User: My target is a bacterial type 11 methyltransferase: MTFIDKIQVAERLRYGQRLALELGCGPRKRYADAIGIDRLDYPGVDMVGDVFEILRSLPTACVQSVHAYHFFEHVIDLPALLEEIARVLKPGGLLDVEVPHFANPYFYSDPTHSKFFGLYTFSYLARDGLFHRRVPGYGGTVFFELVDVRLDFDSPFLVRGLIKRTIGPLFNLTRWLQEFYEENLCYVLPCYQLRFSLRRLP
My starting design is a 75-residue minibinder: SMAKDLIRIMERAAVLVKNGKYGELGKYYEESQEEFKDNPKMQLKIFAGFILVLAIAKFFPGDFDEMIEALREAQ

Structure prediction before any mutation:
Amino acid sequence: MTFIDKIQVAERLRYGQRLALELGCGPRKRYADAIGIDRLDYPGVDMVGDVFEILRSLPTACVQSVHAYHFFEHVIDLPALLEEIARVLKPGGLLDVEVPHFANPYFYSDPTHSKFFGLYTFSYLARDGLFHRRVPGYGGTVFFELVDVRLDFDSPFLVRGLIKRTIGPLFNLTRWLQEFYEENLCYVLPCYQLRFSLRRLP
Amino acid sequence: SMAKDLIRIMERAAVLVKNGKYGELGKYYEESQEEFKDNPKMQLKIFAGFILVLAIAKFFPGDFDEMIEALREAQ
């Protein structure tokens, strides 16, 4: 095992401290009370190394939540990642994922991105009670239920940002509007990112 | 909640558009803006909602009835 543990994570989890993980947390961790995990040694990173090696080092059912902000799009083996996340989560625990939408033009500007994410991406890998369009399951054990999916609209440009943040949220009012947006409008009014909320199955 | 109010307003606007009652649509817009006169963020969302209803009716007429039904079911 080739990772650095700055804070003795197993001891802290045993005593109920920091019951959350943030995967790929980078230089600015979004969840201050989470255990920060990243390959690079930034301030606020608590465990430095490969995320899979670090997750395998953690006890089964040791955390209540796992958070990943713009991390999953870099992962090659998503089913394997979901399996390890499910193992470290307590039953009923939450996985929150934020990733660029596949129509986001700045997604293609980042040479480290390897995965495309749309409304249905986790429907192939989790139990989906949300969407009208049904997709095939990809075999293997299903560890998560899809609880919610949100389209987030933004732009680095002032006026475009105001327009997107005013009109975009309307598409989240119903699952029909989400599905209509992605099918018909996502290249005209590109979504910035998706937020997925998943719950670990018992 | 504001989402529930917006769904209600958009459904009523969509029915007026479906029935070709554009004079009544304009009046309903003004009434909806007055209902939320102390909430500028909601007023912007109502404006955007009316524009979206009109755009789908104009450019995606085959999907319009399904949108109305989805708005009704979400209430």
């Amino acid at each position: 095992m080739t990772f650095i543990d700055k804070i003795q994570v197993a001891e802290r989890l045993r005593y109920g401290q920091r019951l959350a993980l943030e995967l790929g947390c980078g230089p600015r961790k979004r969840y201050a009370d989470a255990i920060g995990i990243d390959r690079l040694d930034y301030p606020g990173v608590d465990m430095v190394g490969d995320v899979f090696e670090i997750l395998r080092s953690l006890p089964t059912a040791c955390v209540q939540s796992v958070h990943a902000y713009h991390f999953f799009e870099h992962v090659i083996d998503l089913p394997a990642l979901l399996e390890e996340i499910a193992r470290v989560l307590k039953p009923g625990g939450l996985l929150d994922v934020e990733v660029p939408h596949f129509a986001n033009p700045y997604f293609y500007s980042d040479p480290t991105h390897s995965k495309f994410f749309g409304l249905y991406t986790f429907s192939y890998l989790a139990r989906d009670g949300l969407f009208h369009r049904r997709v095939p399951g990809y075999g293997g054990t299903v560890f998560f239920e899809l609880v919610d999916v949100r389209l987030d609209f933004d732009s680095p440009f002032l006026v475009r940002g105001l327009i997107k943040r005013t009109i975009g949220p309307l598409f989240n009012l119903t699952r029909w509007l989400q599905e209509f947006y992605e099918e018909n409008l996502c290249y005209v009014l590109p979504c910035y990112q998706l937020r997925f909320s998943l719950r670990r199955l018992p | 909640s504001m989402a529930k109010d917006l769904i209600r307003i958009m459904e009523r606007a969509a029915v007026l558009v479906k029935n070709g009652k554009y004079g009544e649509l304009g009046k309903y817009y003004e009434e909806s803006q007055e209902e939320f006169k102390d909430n500028p963020k909601m007023q912007l969302k109502i404006f955007a909602g009316f524009i979206l209803v009109l755009a789908i009716a104009k450019f995606f007429p085959g999907d319009f009835d399904e949108m109305i039904e989805a708005l009704r079911e979400a209430q």
Where do they meet?

Expert: On a mostly helical, largely hydrophobic stretch of the target, from Arg165 to Leu185. All structures and outcomes here are computer predictions, and real binding may differ. Each mutant is compared with the template, the best design so far.

User: What happens with binder Ala48 to Val, in helix 3, plus Met67 to Leu, in helix 4?

Expert: This mutant ranks lower. Val48 reaches target Ile167 and Leu170, which alanine only grazes, and Leu67 adds target Leu177 to its Trp176 contact. But binder Leu52 loses target Leu170, and binder Asp63 loses target Phe180. The branched side chains may displace their neighbours, though neither can be blamed individually.

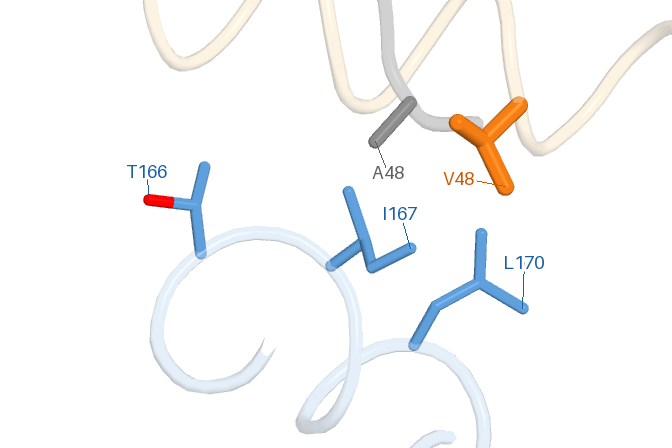
Ala48 to Val near target Thr166, Ile167 and Leu170, with the old side chain gray, the new one orange and target residues blue. Only one of the repeated predictions is pictured each time, with dashes for its possible hydrogen bonds; the text goes by what most predictions agree on, which may be fewer bonds.

User: And Phe60 to Trp, in a binder loop?

Expert: It is predicted to bind more tightly and becomes the template. Tryptophan keeps phenylalanine's contacts with target Phe180 and Asn184, reaches Leu185, and hydrogen-bonds to Asn184. Its larger ring and NH donor probably suit this partly polar patch.

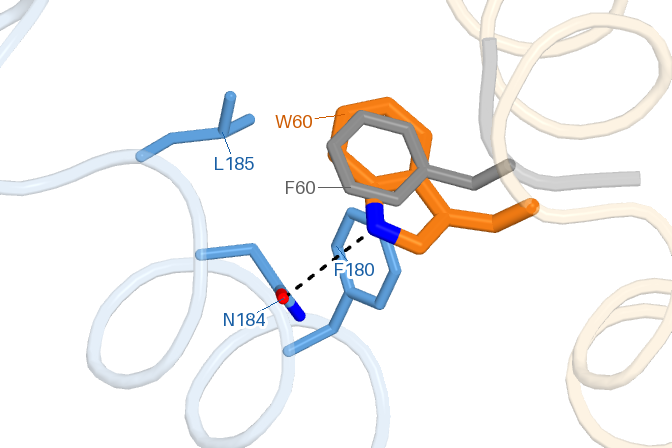
Phe60 to Trp beside target Phe180, Asn184 and Leu185.

User: What about Ile7 to Phe, in helix 1, with Ile56 to Val, in helix 3?

Expert: That ranks far lower. In the template, Ile7 rests against target Leu173 and Ile56 against target Phe180. The mutant cannot be placed reliably, so there are no new contacts to explain the drop.

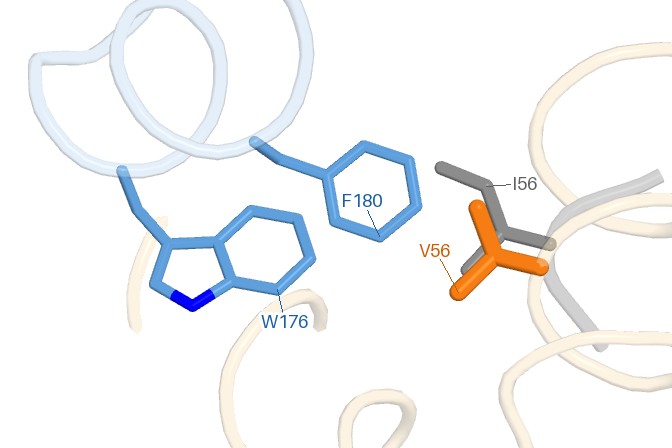
Ile56 to Val near target Trp176 and Phe180.

User: Asp63 to Gln, in helix 4?

Expert: The ranking is essentially unchanged, so the template stays. Aspartate touches target Trp176, and the longer, neutral glutamine also reaches Phe180. Binder Leu6 loses target Leu170, perhaps offsetting that.

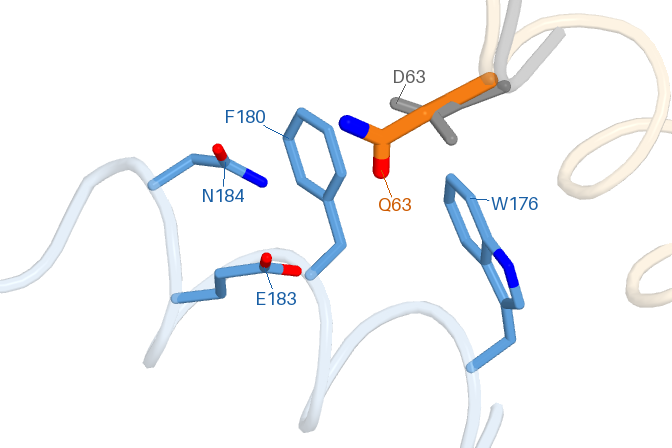
Asp63 to Gln among target Trp176, Phe180, Glu183 and Asn184.

User: Suppose Ile56 to Val comes with Glu66 to Lys, in helix 4.

Expert: The pair ranks about level. Val56 still meets target Phe180, and Lys66 lies against target Trp176 without glutamate's hydrogen bond. Helix 3 gains contacts with target Thr166 and Ile167 but loses one with Leu170. Valine's being tolerated here suggests that Phe7 drove the earlier drop.

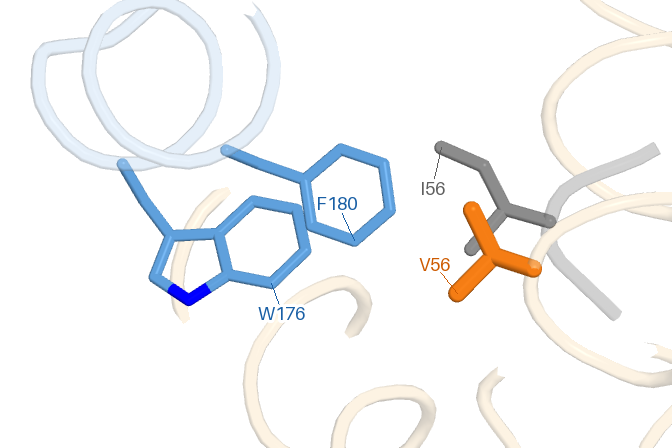
Ile56 to Val, shown with target Trp176 and Phe180.

User: How does Glu66 to Tyr fare?

Expert: Predicted binding hardly moves. Tyrosine keeps the contact with target Trp176 but gives up the hydrogen bond, which therefore seems dispensable.

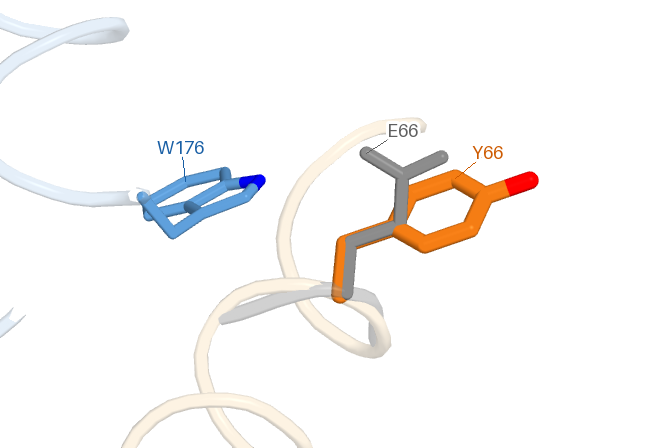
Glu66 to Tyr next to target Trp176.

User: Lys45 to Gln, in helix 3?

Expert: This ranks higher and is the new template. Lysine only skims target Arg165, Thr166, Pro169 and Leu170. Glutamine hydrogen-bonds to the Thr166 backbone, and binder Leu44 settles against that threonine. Removing a positive charge near target Arg165 may also help.

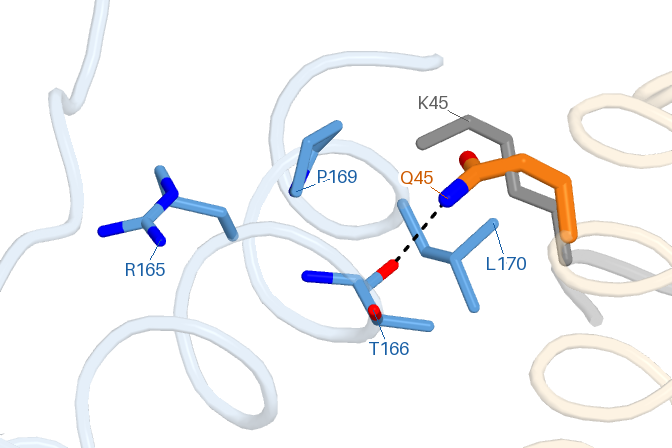
Lys45 to Gln near target Arg165, Thr166, Pro169 and Leu170.

User: What does Leu52 to Met do, in the same helix?

Expert: It makes no real difference to the ranking. Flexible methionine keeps leucine's contact with target Phe171 and adds Leu170. Binder Met67 gains target Leu177, while binder Leu44 loses target Thr166, apparently an even trade.

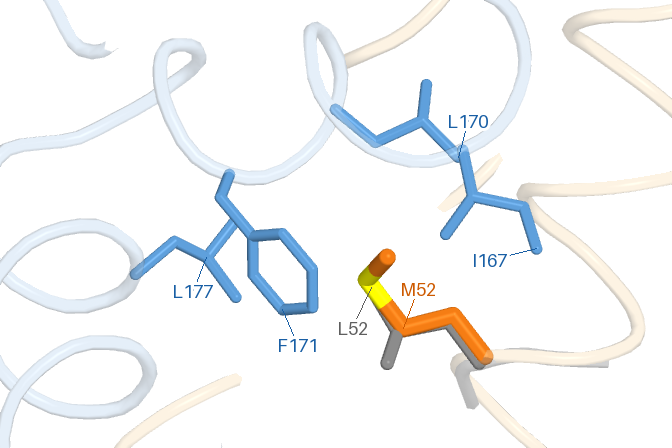
Leu52 to Met among target Ile167, Leu170, Phe171 and Leu177.

User: And Ile7 to Arg?

Expert: The mutant ties with the template. Arginine lies along target Leu173, as isoleucine does, and adds a hydrogen bond to its backbone. Binder Met67 gains target Leu177, but binder Trp60 loses its bond to target Asn184, which may cancel the benefit.

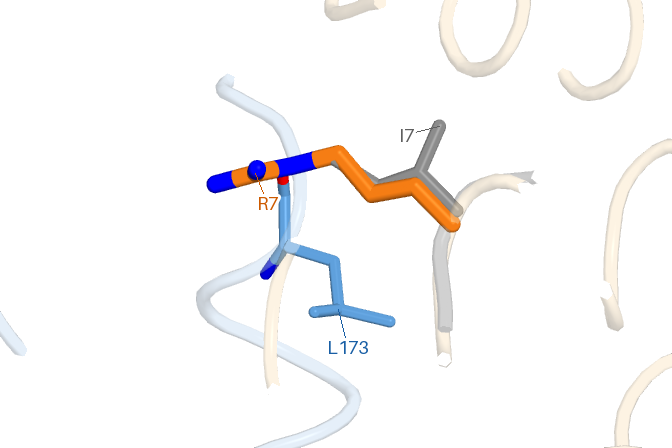
Ile7 to Arg beside target Leu173.

User: Lys21 to Asp, in a binder loop?

Expert: Expected binding stays much the same. Neither side chain keeps in contact with the target, so the charge reversal probably goes unfelt, although binder Leu44 slips off target Thr166.

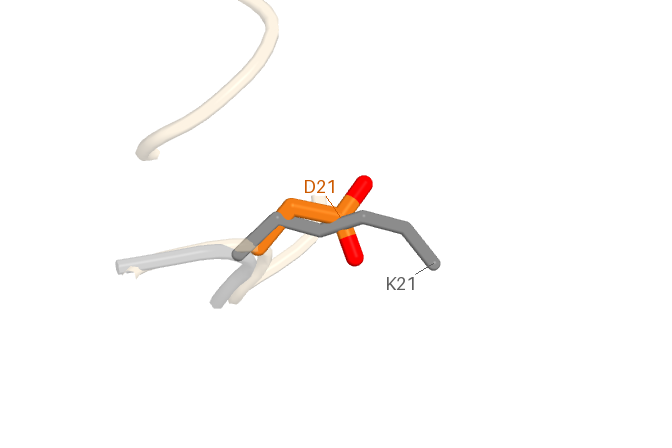
Lys21 to Asp, with no target residue near enough to draw.

User: Leu54 to Ile, in helix 3?

Expert: Its rank holds steady. Both hydrophobic side chains stay clear of the target, and the interface contacts are unchanged.

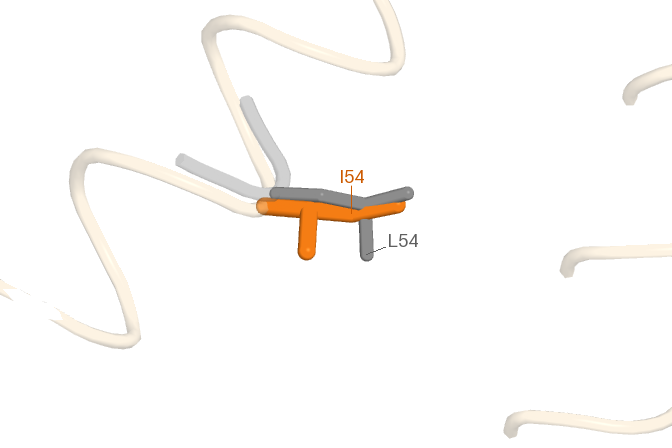
Leu54 to Ile, too far from the target for any of its residues to be drawn.

User: What about Leu44 to Asn, in helix 3, together with Trp60 to Met?

Expert: This mutant is predicted to bind far more weakly. Polar Asn44 only brushes target Thr166, where leucine sits snugly. Met60 keeps target Phe180 but loses Leu185 and Asn184, hydrogen bond included. Other mutants lose the Leu44 contact harmlessly, so I suspect the missing tryptophan, but neither swap is tested alone.

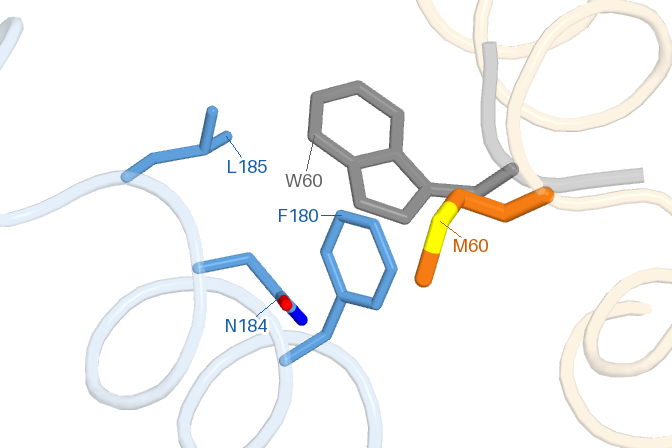
Trp60 to Met beside target Phe180, Asn184 and Leu185.

User: Glu66 to Asp?

Expert: There is no clear shift in rank. The shorter acid touches target Trp176 without hydrogen-bonding to it. Binder Leu44 and Gln45 also let go of target Thr166, and the contacts don't explain why this costs so little.

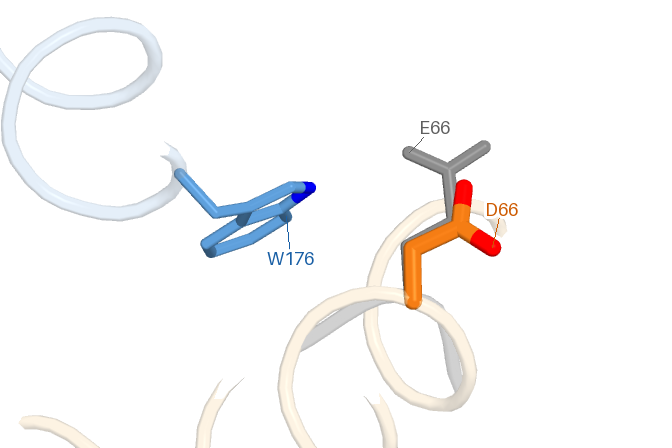
Glu66 to Asp next to target Trp176.

User: What if Ile7 to Arg and Asp63 to Gln are combined?

Expert: Together they rank higher, and both enter the template. Arg7 adds its backbone hydrogen bond at target Leu173, Gln63 extends from target Trp176 to Phe180, and binder Met67 gains target Leu177. Each swap is neutral alone, though Gln63 on an earlier template. The losses accompanying the single swaps are absent here, which may explain the gain.

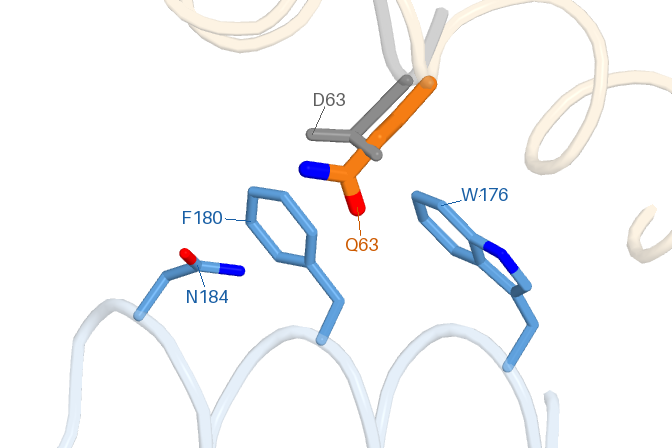
Asp63 to Gln near target Trp176, Phe180 and Asn184.

User: How about Ile56 to Asn?

Expert: It ranks much lower, with no trustworthy placement on the target. Isoleucine presses against target Phe180, as valine can, so a polar amide probably fits poorly against that nonpolar ring.

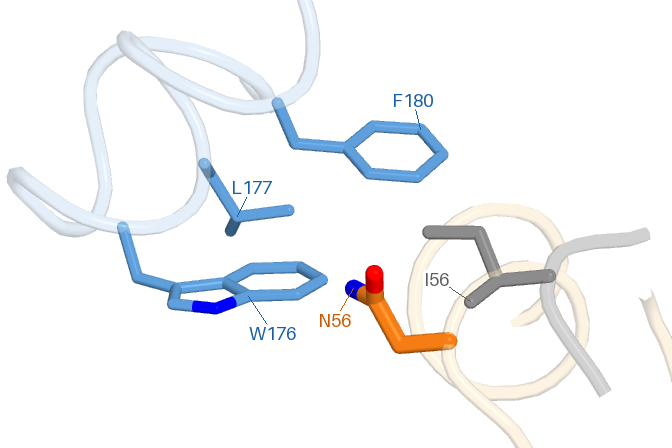
Ile56 to Asn, overlaid on the earlier design's pose, with target Trp176, Leu177 and Phe180.

User: And Leu71 to Phe, in helix 4?

Expert: The two designs rank about equally. Leucine hardly reaches target Thr174 and Leu177, while phenylalanine contacts both, plus Leu173. Binder Met67 loses Leu177, so the ring may simply take over its neighbour's role.

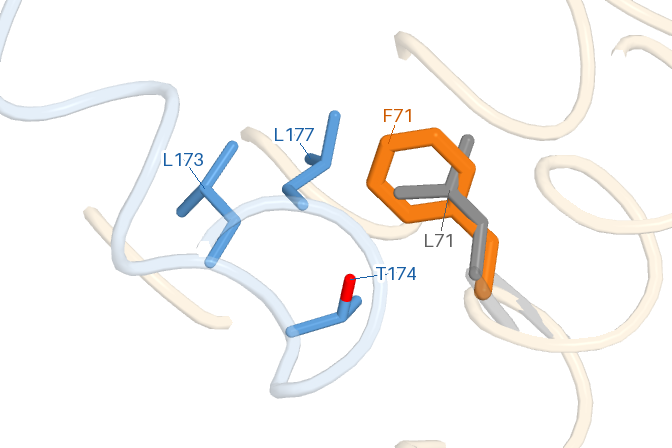
Leu71 to Phe among target Leu173, Thr174 and Leu177.

User: Which design is best overall?

Expert: The one carrying Phe60 to Trp, Lys45 to Gln, Ile7 to Arg and Asp63 to Gln. It ranks far higher than the start, and its interface is predicted with confidence.

Its sequence is: SMAKDLRRIMERAAVLVKNGKYGELGKYYEESQEEFKDNPKMQLQIFAGFILVLAIAKFWPGQFDEMIEALREAQ

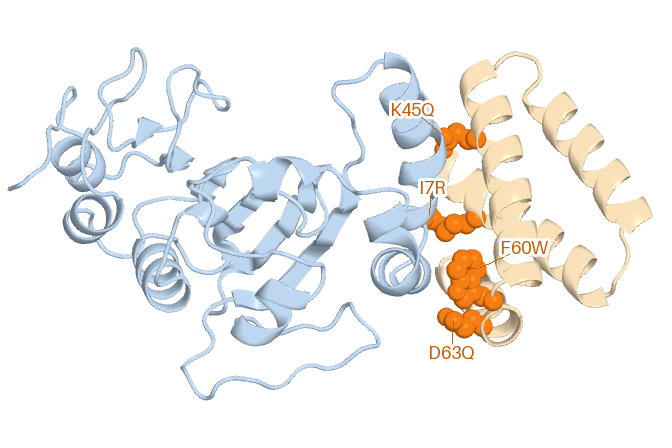
The whole final complex, with the target pale blue, the binder pale orange and side chains changed from the start as orange spheres.

User: So what does this target want from a binder?

Expert: The predictions favor a hydrophobic centre with hydrogen bonds around its edges. Binder Leu6 and Leu52 cover target Leu170, Phe171 and Leu173, while binder Met67 and Ala70 cover target Thr174, Trp176 and Leu177. Position 56 needs a nonpolar side chain against target Phe180, and position 60 does best with tryptophan, which spans target Phe180, Asn184 and Leu185.

At the edges, they favor Gln45 bonding to the target's Thr166 backbone, beside binder Leu44. They also favor Arg7 bonding to the target's Leu173 backbone, when paired with Gln63 across target Trp176 and Phe180. Binder position 66 accepts varied side chains, and the swaps at 21, 52, 54 and 71 change little.

The binder choices to avoid are Asn56 and the pairs Phe7 with Val56, Asn44 with Met60 and, less severely, Val48 with Leu67. Extra contacts seem to bring no benefit when they cost existing ones.